The target is the MD-2-related lipid-recognition domain-containing protein from Pleocyemata.

Target sequence: MCGIVLMVVVMWWSSTSTAIRVDDKDGFVLCNVPQVAQIQEVEVKECNKWPCVAQAGRSGTYKITFTQQSDEVMFNIQSDIYAWVRLPFVHGGKRPVRVAIPGEKRKPLCRYATPACPVKPGVPTTITKSVTIPLQARMAQGNVLVEFIATDEQDQVVICFRAPVVVA

Starting minibinder sequence: SKELLFKLYLKLAFGLSDEDLEEILEDPDETREEKYDKFYKLYNNGQLMADSFEKAVKEYLKNQ

The two are predicted to dock like this:
């Protein structure tokens, strides 16, 4: 009996072969705030390892799969995307400054969700969306730490993470 | 002035608030003048994408 159960569990985990793992030591981190969902997978198109390479002025496509952990249904979710960037003329390039990504504040996510909203407890939901990388990102020194925050209609944090990007 | 150019650039190109600017300018690691001078050298050297910034400044001043 024990050997059969082990094989089933292993097969389920191996089905995510193209995804960048949550908690990868390559600089991906969860925000230190309570979150009502658990991230299962973050995928960025044409990226197999953190840090991802982003082309300034181009679009990047992300997929985020998460599972609502509370007993509540979410009818609306929206994202805010920030970047923590080091600039040579700010803090001597030693400390990052947090900047908002243009057009990525309070962005409704339900139109990008599979399955469609409402988000149901225990059901994995995948958000697939493109983001334009601003041209001024070329000025960043070193890795840019991209911060993704999703909130529901009650302003609860659904998911929040930071991921490293190198801008080209 | 270097100060005005610095503040406008951060607000228009990076969307920083006045509170963000105050935090940056109060950083004790560098004087305000050192911050302005580093920025101005990059601006004069053409390393700040000056044409897109100049368009943003002109649009800002047009709406005043």
């Amino acid at each position: 009996m024990c050997g059969i159960v082990l094989m089933v569990v292993v097969m389920w985990w191996s089905s995510t072969s193209t995804a960048i793992r949550v908690d990868d030591k390559d600089g991906f981190v969860l925000c230190n705030v309570p979150q009502v969902a658990q991230i299962q997978e973050v995928e960025v198109k044409e990226c197999n390892k953190w840090p991802c390479v982003a082309q300034a002025g181009r679009s990047g496509t992300y997929k985020i799969t998460f599972t609502q952990q509370s007993d509540e249904v979410m009818f609306n979710i929206q994202s805010d995307i920030y970047a923590w960037v080091r600039l040579p003329f700010v803090h001597g390039g030693k400390r990052p400054v947090r900047v908002a990504i243009p057009g990525e504040k309070r962005k409704p996510l339900c139109r990008y969700a599979t399955p469609a909203c409402p988000v149901k407890p225990g059901v994995p939901t995948t958000i697939t969306k493109s983001v334009t990388i601003p041209l001024q990102a070329r000025m960043a020194q070193g890795n840019v730490l991209v911060e993704f925050i999703a909130t529901d209609e009650q302003d609860q944090v659904v998911i929040c993470f930071r991921a490293p990007v190198v801008v080209a | 002035s270097k100060e005005l150019l610095f503040k406008l650039y951060l607000k228009l190109a990076f969307g920083l608030s006045d509170e963000d600017l105050e935090e940056i300018l109060e950083d004790p690691d560098e004087t305000r003048e050192e911050k302005y001078d580093k920025f101005y050298k990059l601006y004069n050297n053409g390393q700040l994408m000056a044409d897109s910034f100049e368009k943003a400044v002109k649009e800002y001043l047009k709406n005043q």

All structures and effects on binding are computed estimates that have not been tested by experiment.

The first design makes the mutation L42M in helix 3 of the starting binder, where leucine rests against F89 in a target loop. The likely effect is that predicted binding gets neither stronger nor weaker. Methionine keeps that contact and also reaches target P88, with no evident benefit. The starting binder remains the reference, the best design so far and the basis for the next mutation.

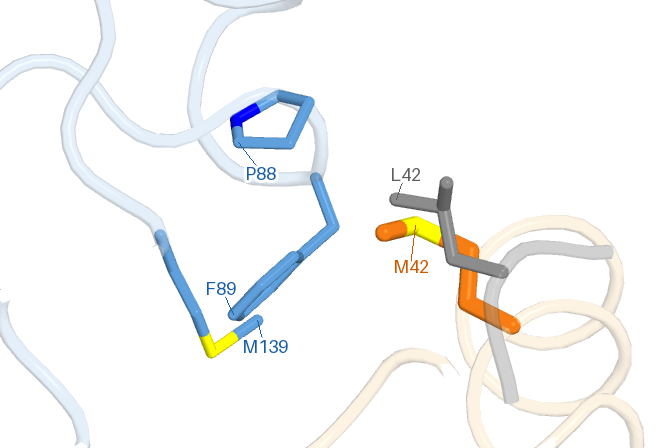
L42M with target P88, F89 and M139, showing the old side chain in gray, the new one in orange and target residues in blue. Only one of the repeated predictions is pictured each time, with dashes for its possible hydrogen bonds; some don't hold up in repeat predictions, and the text doesn't count them.

Y9F removes the hydroxyl from a helix 1 tyrosine that touches target F89 and M139. As a result, predicted affinity toward the target is gained. F9 lies against target Q136 and M139, and binder A13 also settles against Q136, while binder I24 loses target H91 and binder L48 loses M139. A ring without a polar tip may be easier to bury in these largely nonpolar surroundings. This design becomes the reference.

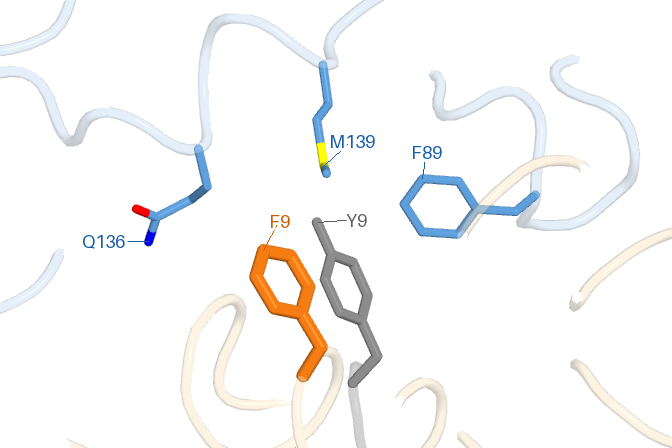
Y9F with target F89, Q136 and M139.

G15D replaces a glycine in the loop after helix 1 that has no consistent contact with the target. Were the binder to take on this mutation, the expected result would be a loss of binding. The variant cannot be placed reliably on the target, so contacts offer no explanation. The loop may need a backbone shape that glycine adopts more easily, and G15 is retained.

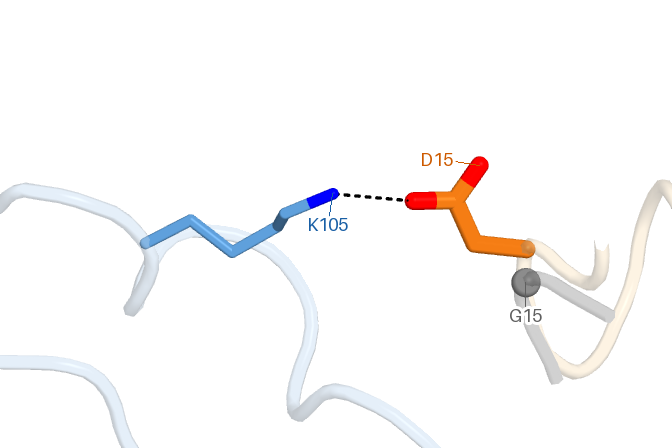
G15D with target K105.

D27T alters a binder loop aspartate that lies against target H91 and forms a hydrogen bond with it. The mutation makes modeled binding weaker. No dependable bound arrangement emerges, but the uncharged hydroxyl of threonine is plausibly a poorer partner for histidine than the carboxylate it replaces.

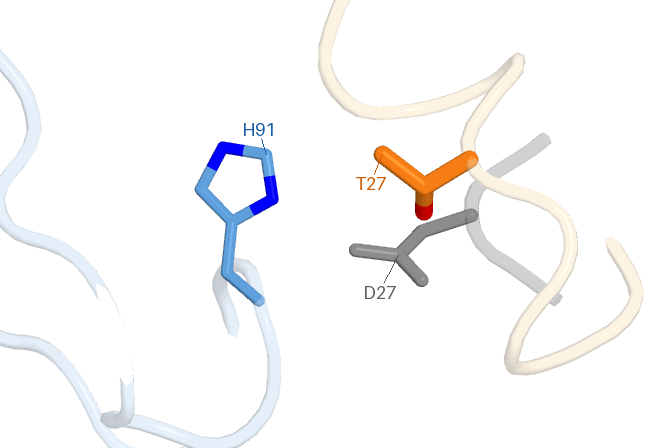
D27T with target H91.

L48F puts an aromatic ring in helix 4, where the reference leucine only grazes target L135. It seems that this mutation is inconsequential for predicted binding. F48 makes fuller contact with L135, and binder K38 gains a hydrogen bond to the backbone of target P88, but binder M49 loses target Q136 and M139. These changes may offset one another, and the reference keeps L48.

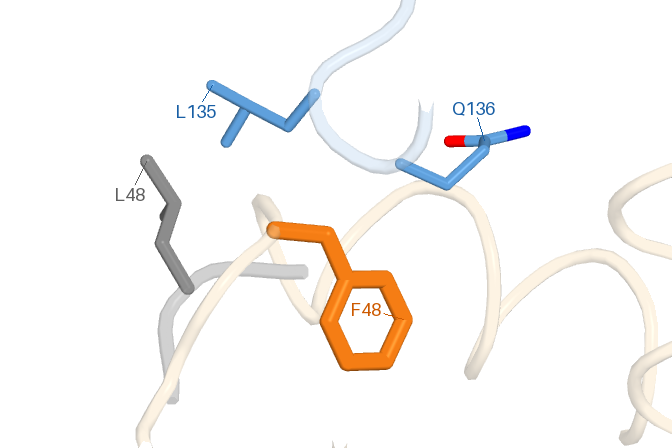
L48F with target L135 and Q136, the old binder overlaid on the new pose.

F14V shrinks a helix 1 residue whose ring sits among target L87, V99, Q136 and M139. The computed verdict on this variant is an impaired binder. Its position on the target is uncertain. The phenylalanine ring bridges a loop, a strand and a helix of the target, a span that valine is probably too short to cover.

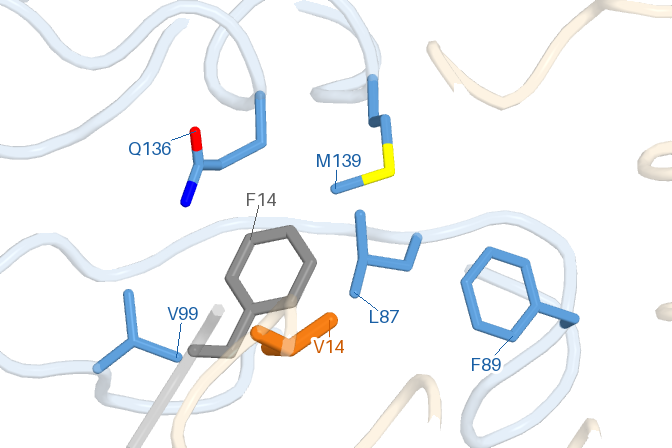
F14V with target L87, F89, V99, Q136 and M139.

F14I exchanges the same ring, with the same target neighbors, for isoleucine. The likely effect is that modeled binding gets much weaker. Again there is no trustworthy model of the complex. Hydrophobic character alone appears insufficient here, perhaps because a side chain branched near the backbone cannot mimic a broad, flat ring. Why isoleucine fares worse than valine is unclear.

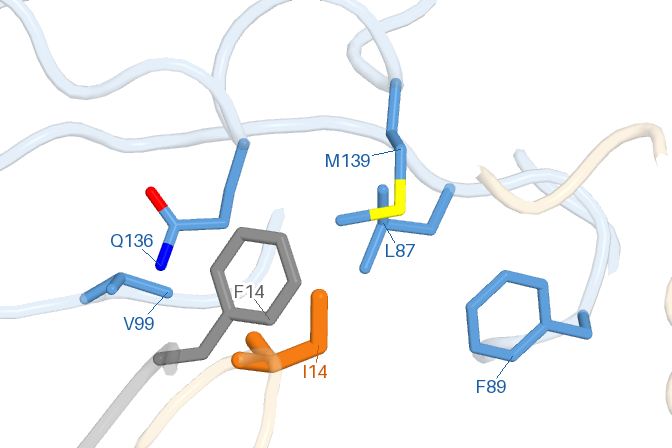
F14I with target L87, F89, V99, Q136 and M139.

F39A strips the ring from a helix 3 phenylalanine that meets target F89. As a result, a great deal of predicted affinity is lost. The variant has no well-defined binding mode. F39 is one of several binder side chains gathered around F89, so alanine probably leaves a gap in that hydrophobic socket and may also loosen the binder's own core.

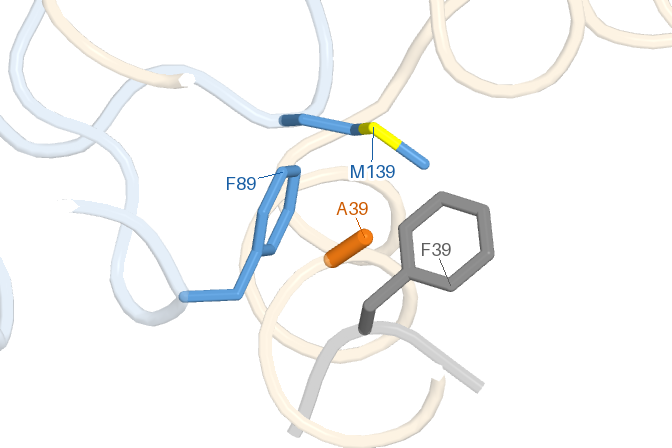
F39A with target F89 and M139, the variant overlaid on the earlier design's pose.

D27L places a nonpolar side chain at the binder position that hydrogen-bonds to target H91. Were the binder to adopt it, the predicted result would be a large loss of binding. No reliable complex is obtained. The leucine side chain cannot form hydrogen bonds at all, which fits with its costing more than threonine and suggests that this position contributes mainly through polar chemistry.

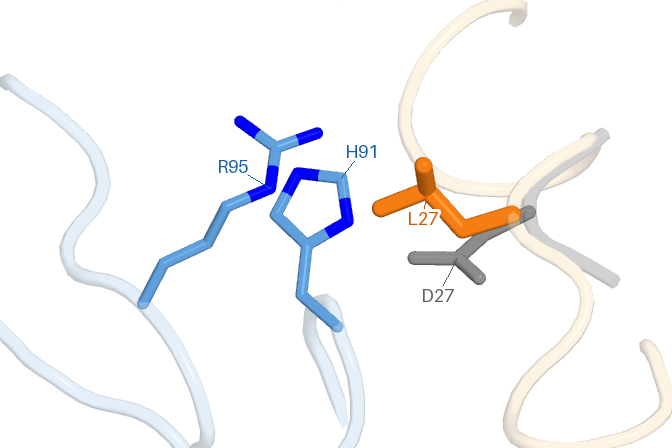
D27L with target H91 and R95, the variant overlaid on the earlier design's pose.

F14S brings a small polar residue to the site where the binder's ring contacts target L87, V99, Q136 and M139. The mutation makes computed binding far weaker. Although the bound geometry is unresolved, serine presumably supplies neither the bulk nor the nonpolar surface suited to this patch. The reference still carries Y9F alone.

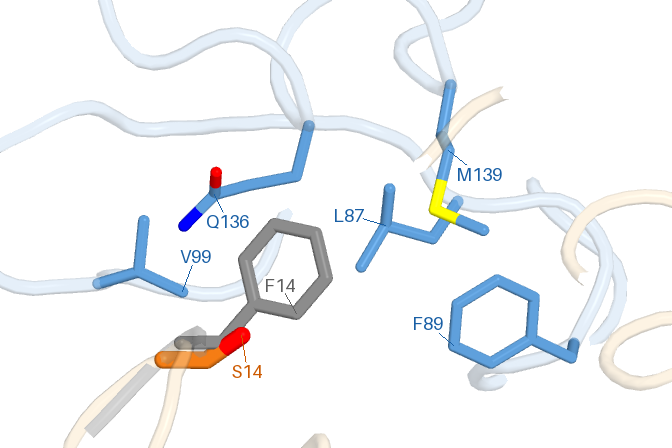
F14S with target L87, F89, V99, Q136 and M139.

A13V enlarges a helix 1 alanine that touches target Q136 and hydrogen-bonds to it through the binder backbone. It seems that this mutation, placed in the reference, is highly favorable to predicted binding. Valine preserves both interactions. Elsewhere, binder F9 and F14 gain contact with target F89 and binder I24 regains target H91, while binder F6 and K38 leave F89 and F9 leaves Q136. The modest extra bulk may seat the helix so that F9 and F14 both engage the target loop. The reference now carries Y9F and A13V.

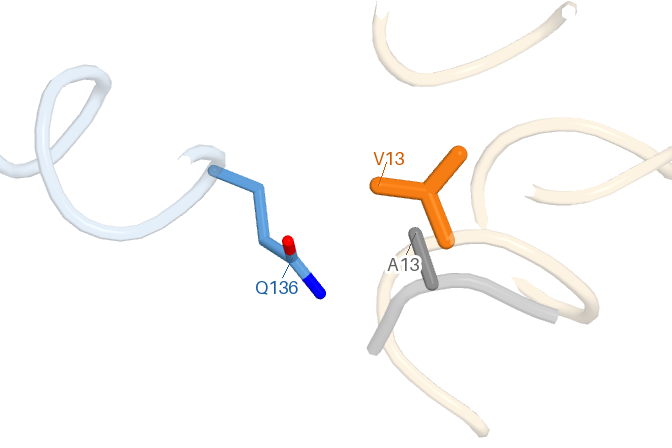
A13V with target Q136.

V13N swaps that valine, which both touches and hydrogen-bonds to target Q136, for a polar residue of similar size. The verdict from modeling is a severely impaired binder. Asparagine keeps the backbone hydrogen bond but no longer nestles against Q136. Binder F14 loses target F89, binder L42 loses target P88, and binder L48 trades target R138 for F89. The backbone bond is apparently not enough without a snug nonpolar side chain beside it.

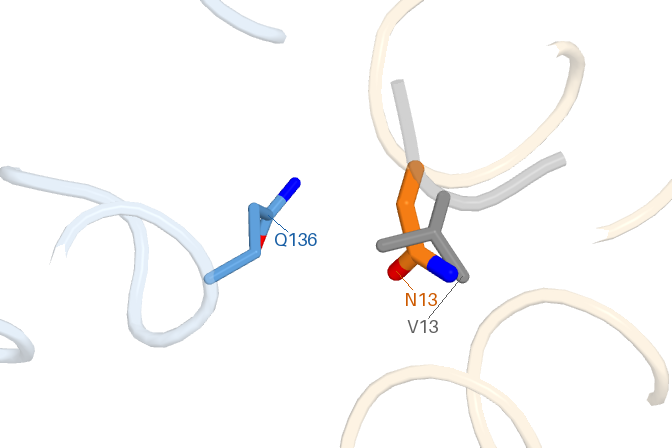
V13N with target Q136.

A50K introduces a positive charge in helix 4, at an alanine with no lasting target contact. The likely effect is that predicted binding gets stronger. Lysine makes no persistent contact either, so the contacts do not explain the gain. Longer-range electrostatics or a steadier helix are possible causes. A50K joins Y9F and A13V in the reference.

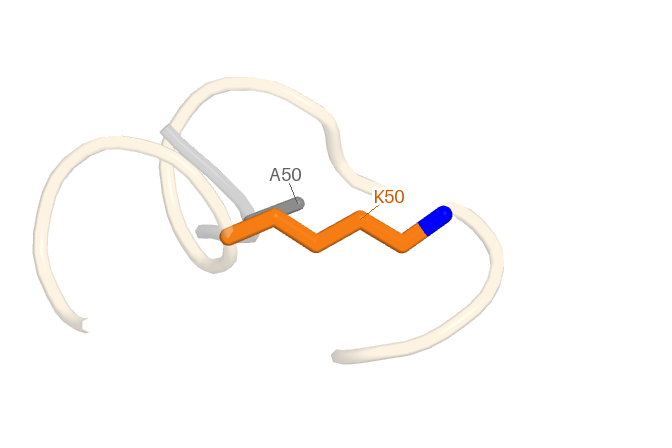
A50K, with no target residue near enough to be drawn.

L42M is now made in this reference, where the leucine touches both P88 and F89 of the target. As a result, much of the modeled affinity is lost. Methionine retains both contacts, but binder L48 shifts from target R138 to F89, and binder M49 from target F89 to L135. The same mutation is neutral in the starting binder, so its effect appears to depend on the surrounding sequence. The present interface may have less room to accommodate the longer side chain without disturbing helix 4. L42 stays.

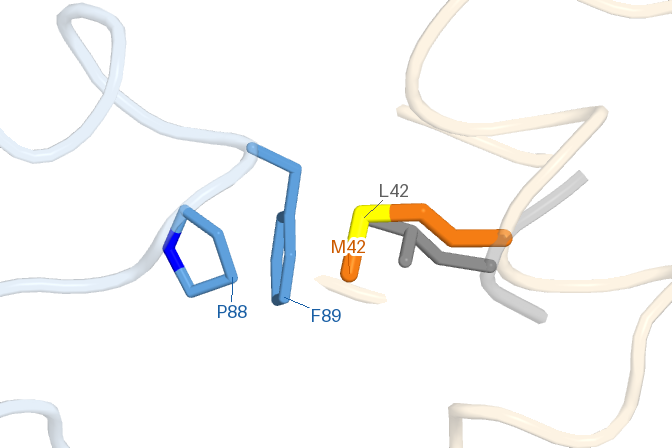
L42M with target P88 and F89.

V13E puts a longer, negatively charged residue in place of the binder valine that rests on target Q136. Were the binder to take on this mutation, the expected result would be a steep loss of binding. Glutamate maintains both the contact and the backbone hydrogen bond. However, binder F9 and F14 lose target F89, and binder I24 loses target H91. In exchange, binder F6 meets F89, binder D27 leans on H91, and binder K38 hydrogen-bonds to the backbone of target P88. The contacts lost are those that arrive with A13V, suggesting a less favorable seating.

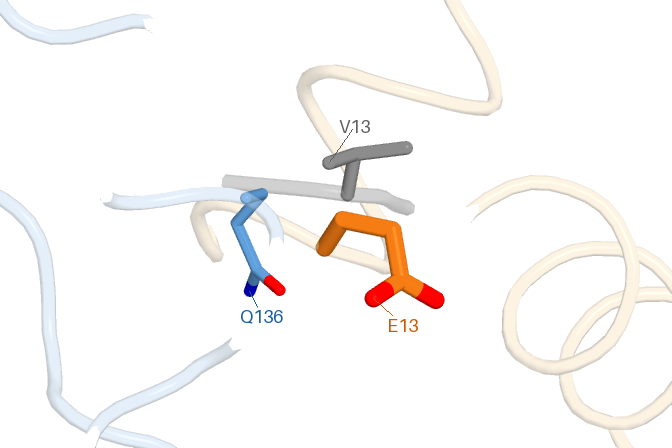
V13E with target Q136.

V13I adds a single carbon to the same valine beside target Q136. The mutation makes predicted binding much weaker. Isoleucine keeps both interactions with Q136, yet as with glutamate, binder F9 and F14 part from target F89 and binder I24 from target H91. Binder F6, D27 and K38 instead touch target F89, H91 and P88, respectively. Since isoleucine is also nonpolar and branched, size seems to matter here as well as polarity.

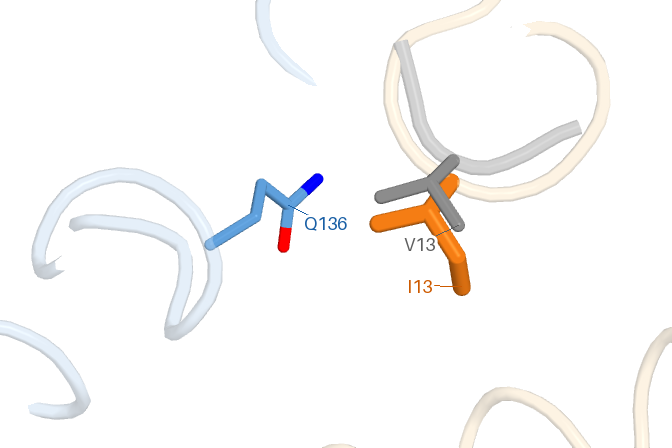
V13I with target Q136.

The best design overall carries Y9F, A13V and A50K. It has a confidently modeled interface and is predicted to bind far better than the starting binder.

Final sequence: SKELLFKLFLKLVFGLSDEDLEEILEDPDETREEKYDKFYKLYNNGQLMKDSFEKAVKEYLKNQ

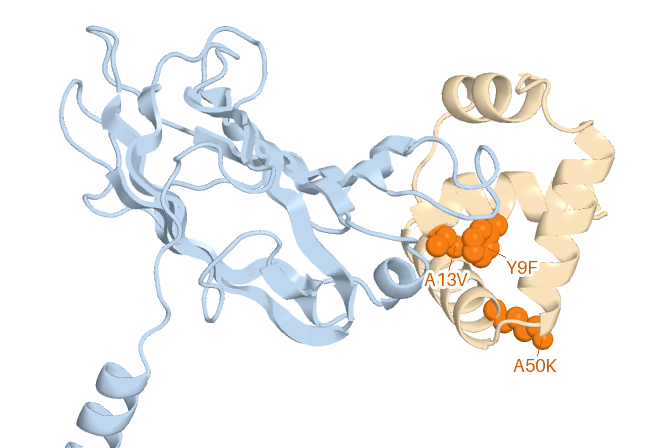
The whole final complex, with the target in pale blue, the binder in pale orange and side chains that differ from the start as orange spheres.

The predictions favor a binder that surrounds target F89 with hydrophobic side chains, here F9, L10, F14, F39, L42 and M49, while also covering the target helix around Q136 and M139. Phenylalanine is preferred over tyrosine at binder position 9, over valine, isoleucine and serine at 14, and over alanine at 39. At position 13, whose backbone hydrogen-bonds to target Q136, they favor valine, with smaller, larger and polar alternatives all faring much worse.

Around this core, the predictions favor binder D27 as the hydrogen-bond partner of target H91, glycine at loop position 15, and lysine at position 50 despite its lack of steady contact. A modeled salt bridge also joins binder D29 to target K94, though no mutation probes it. Binder position 48 accepts either leucine or phenylalanine, whereas leucine is safer than methionine at 42. The changes to avoid are removing the rings at 14 and 39, giving up the carboxylate at 27, placing aspartate at 15, and altering the size or polarity of the valine at 13.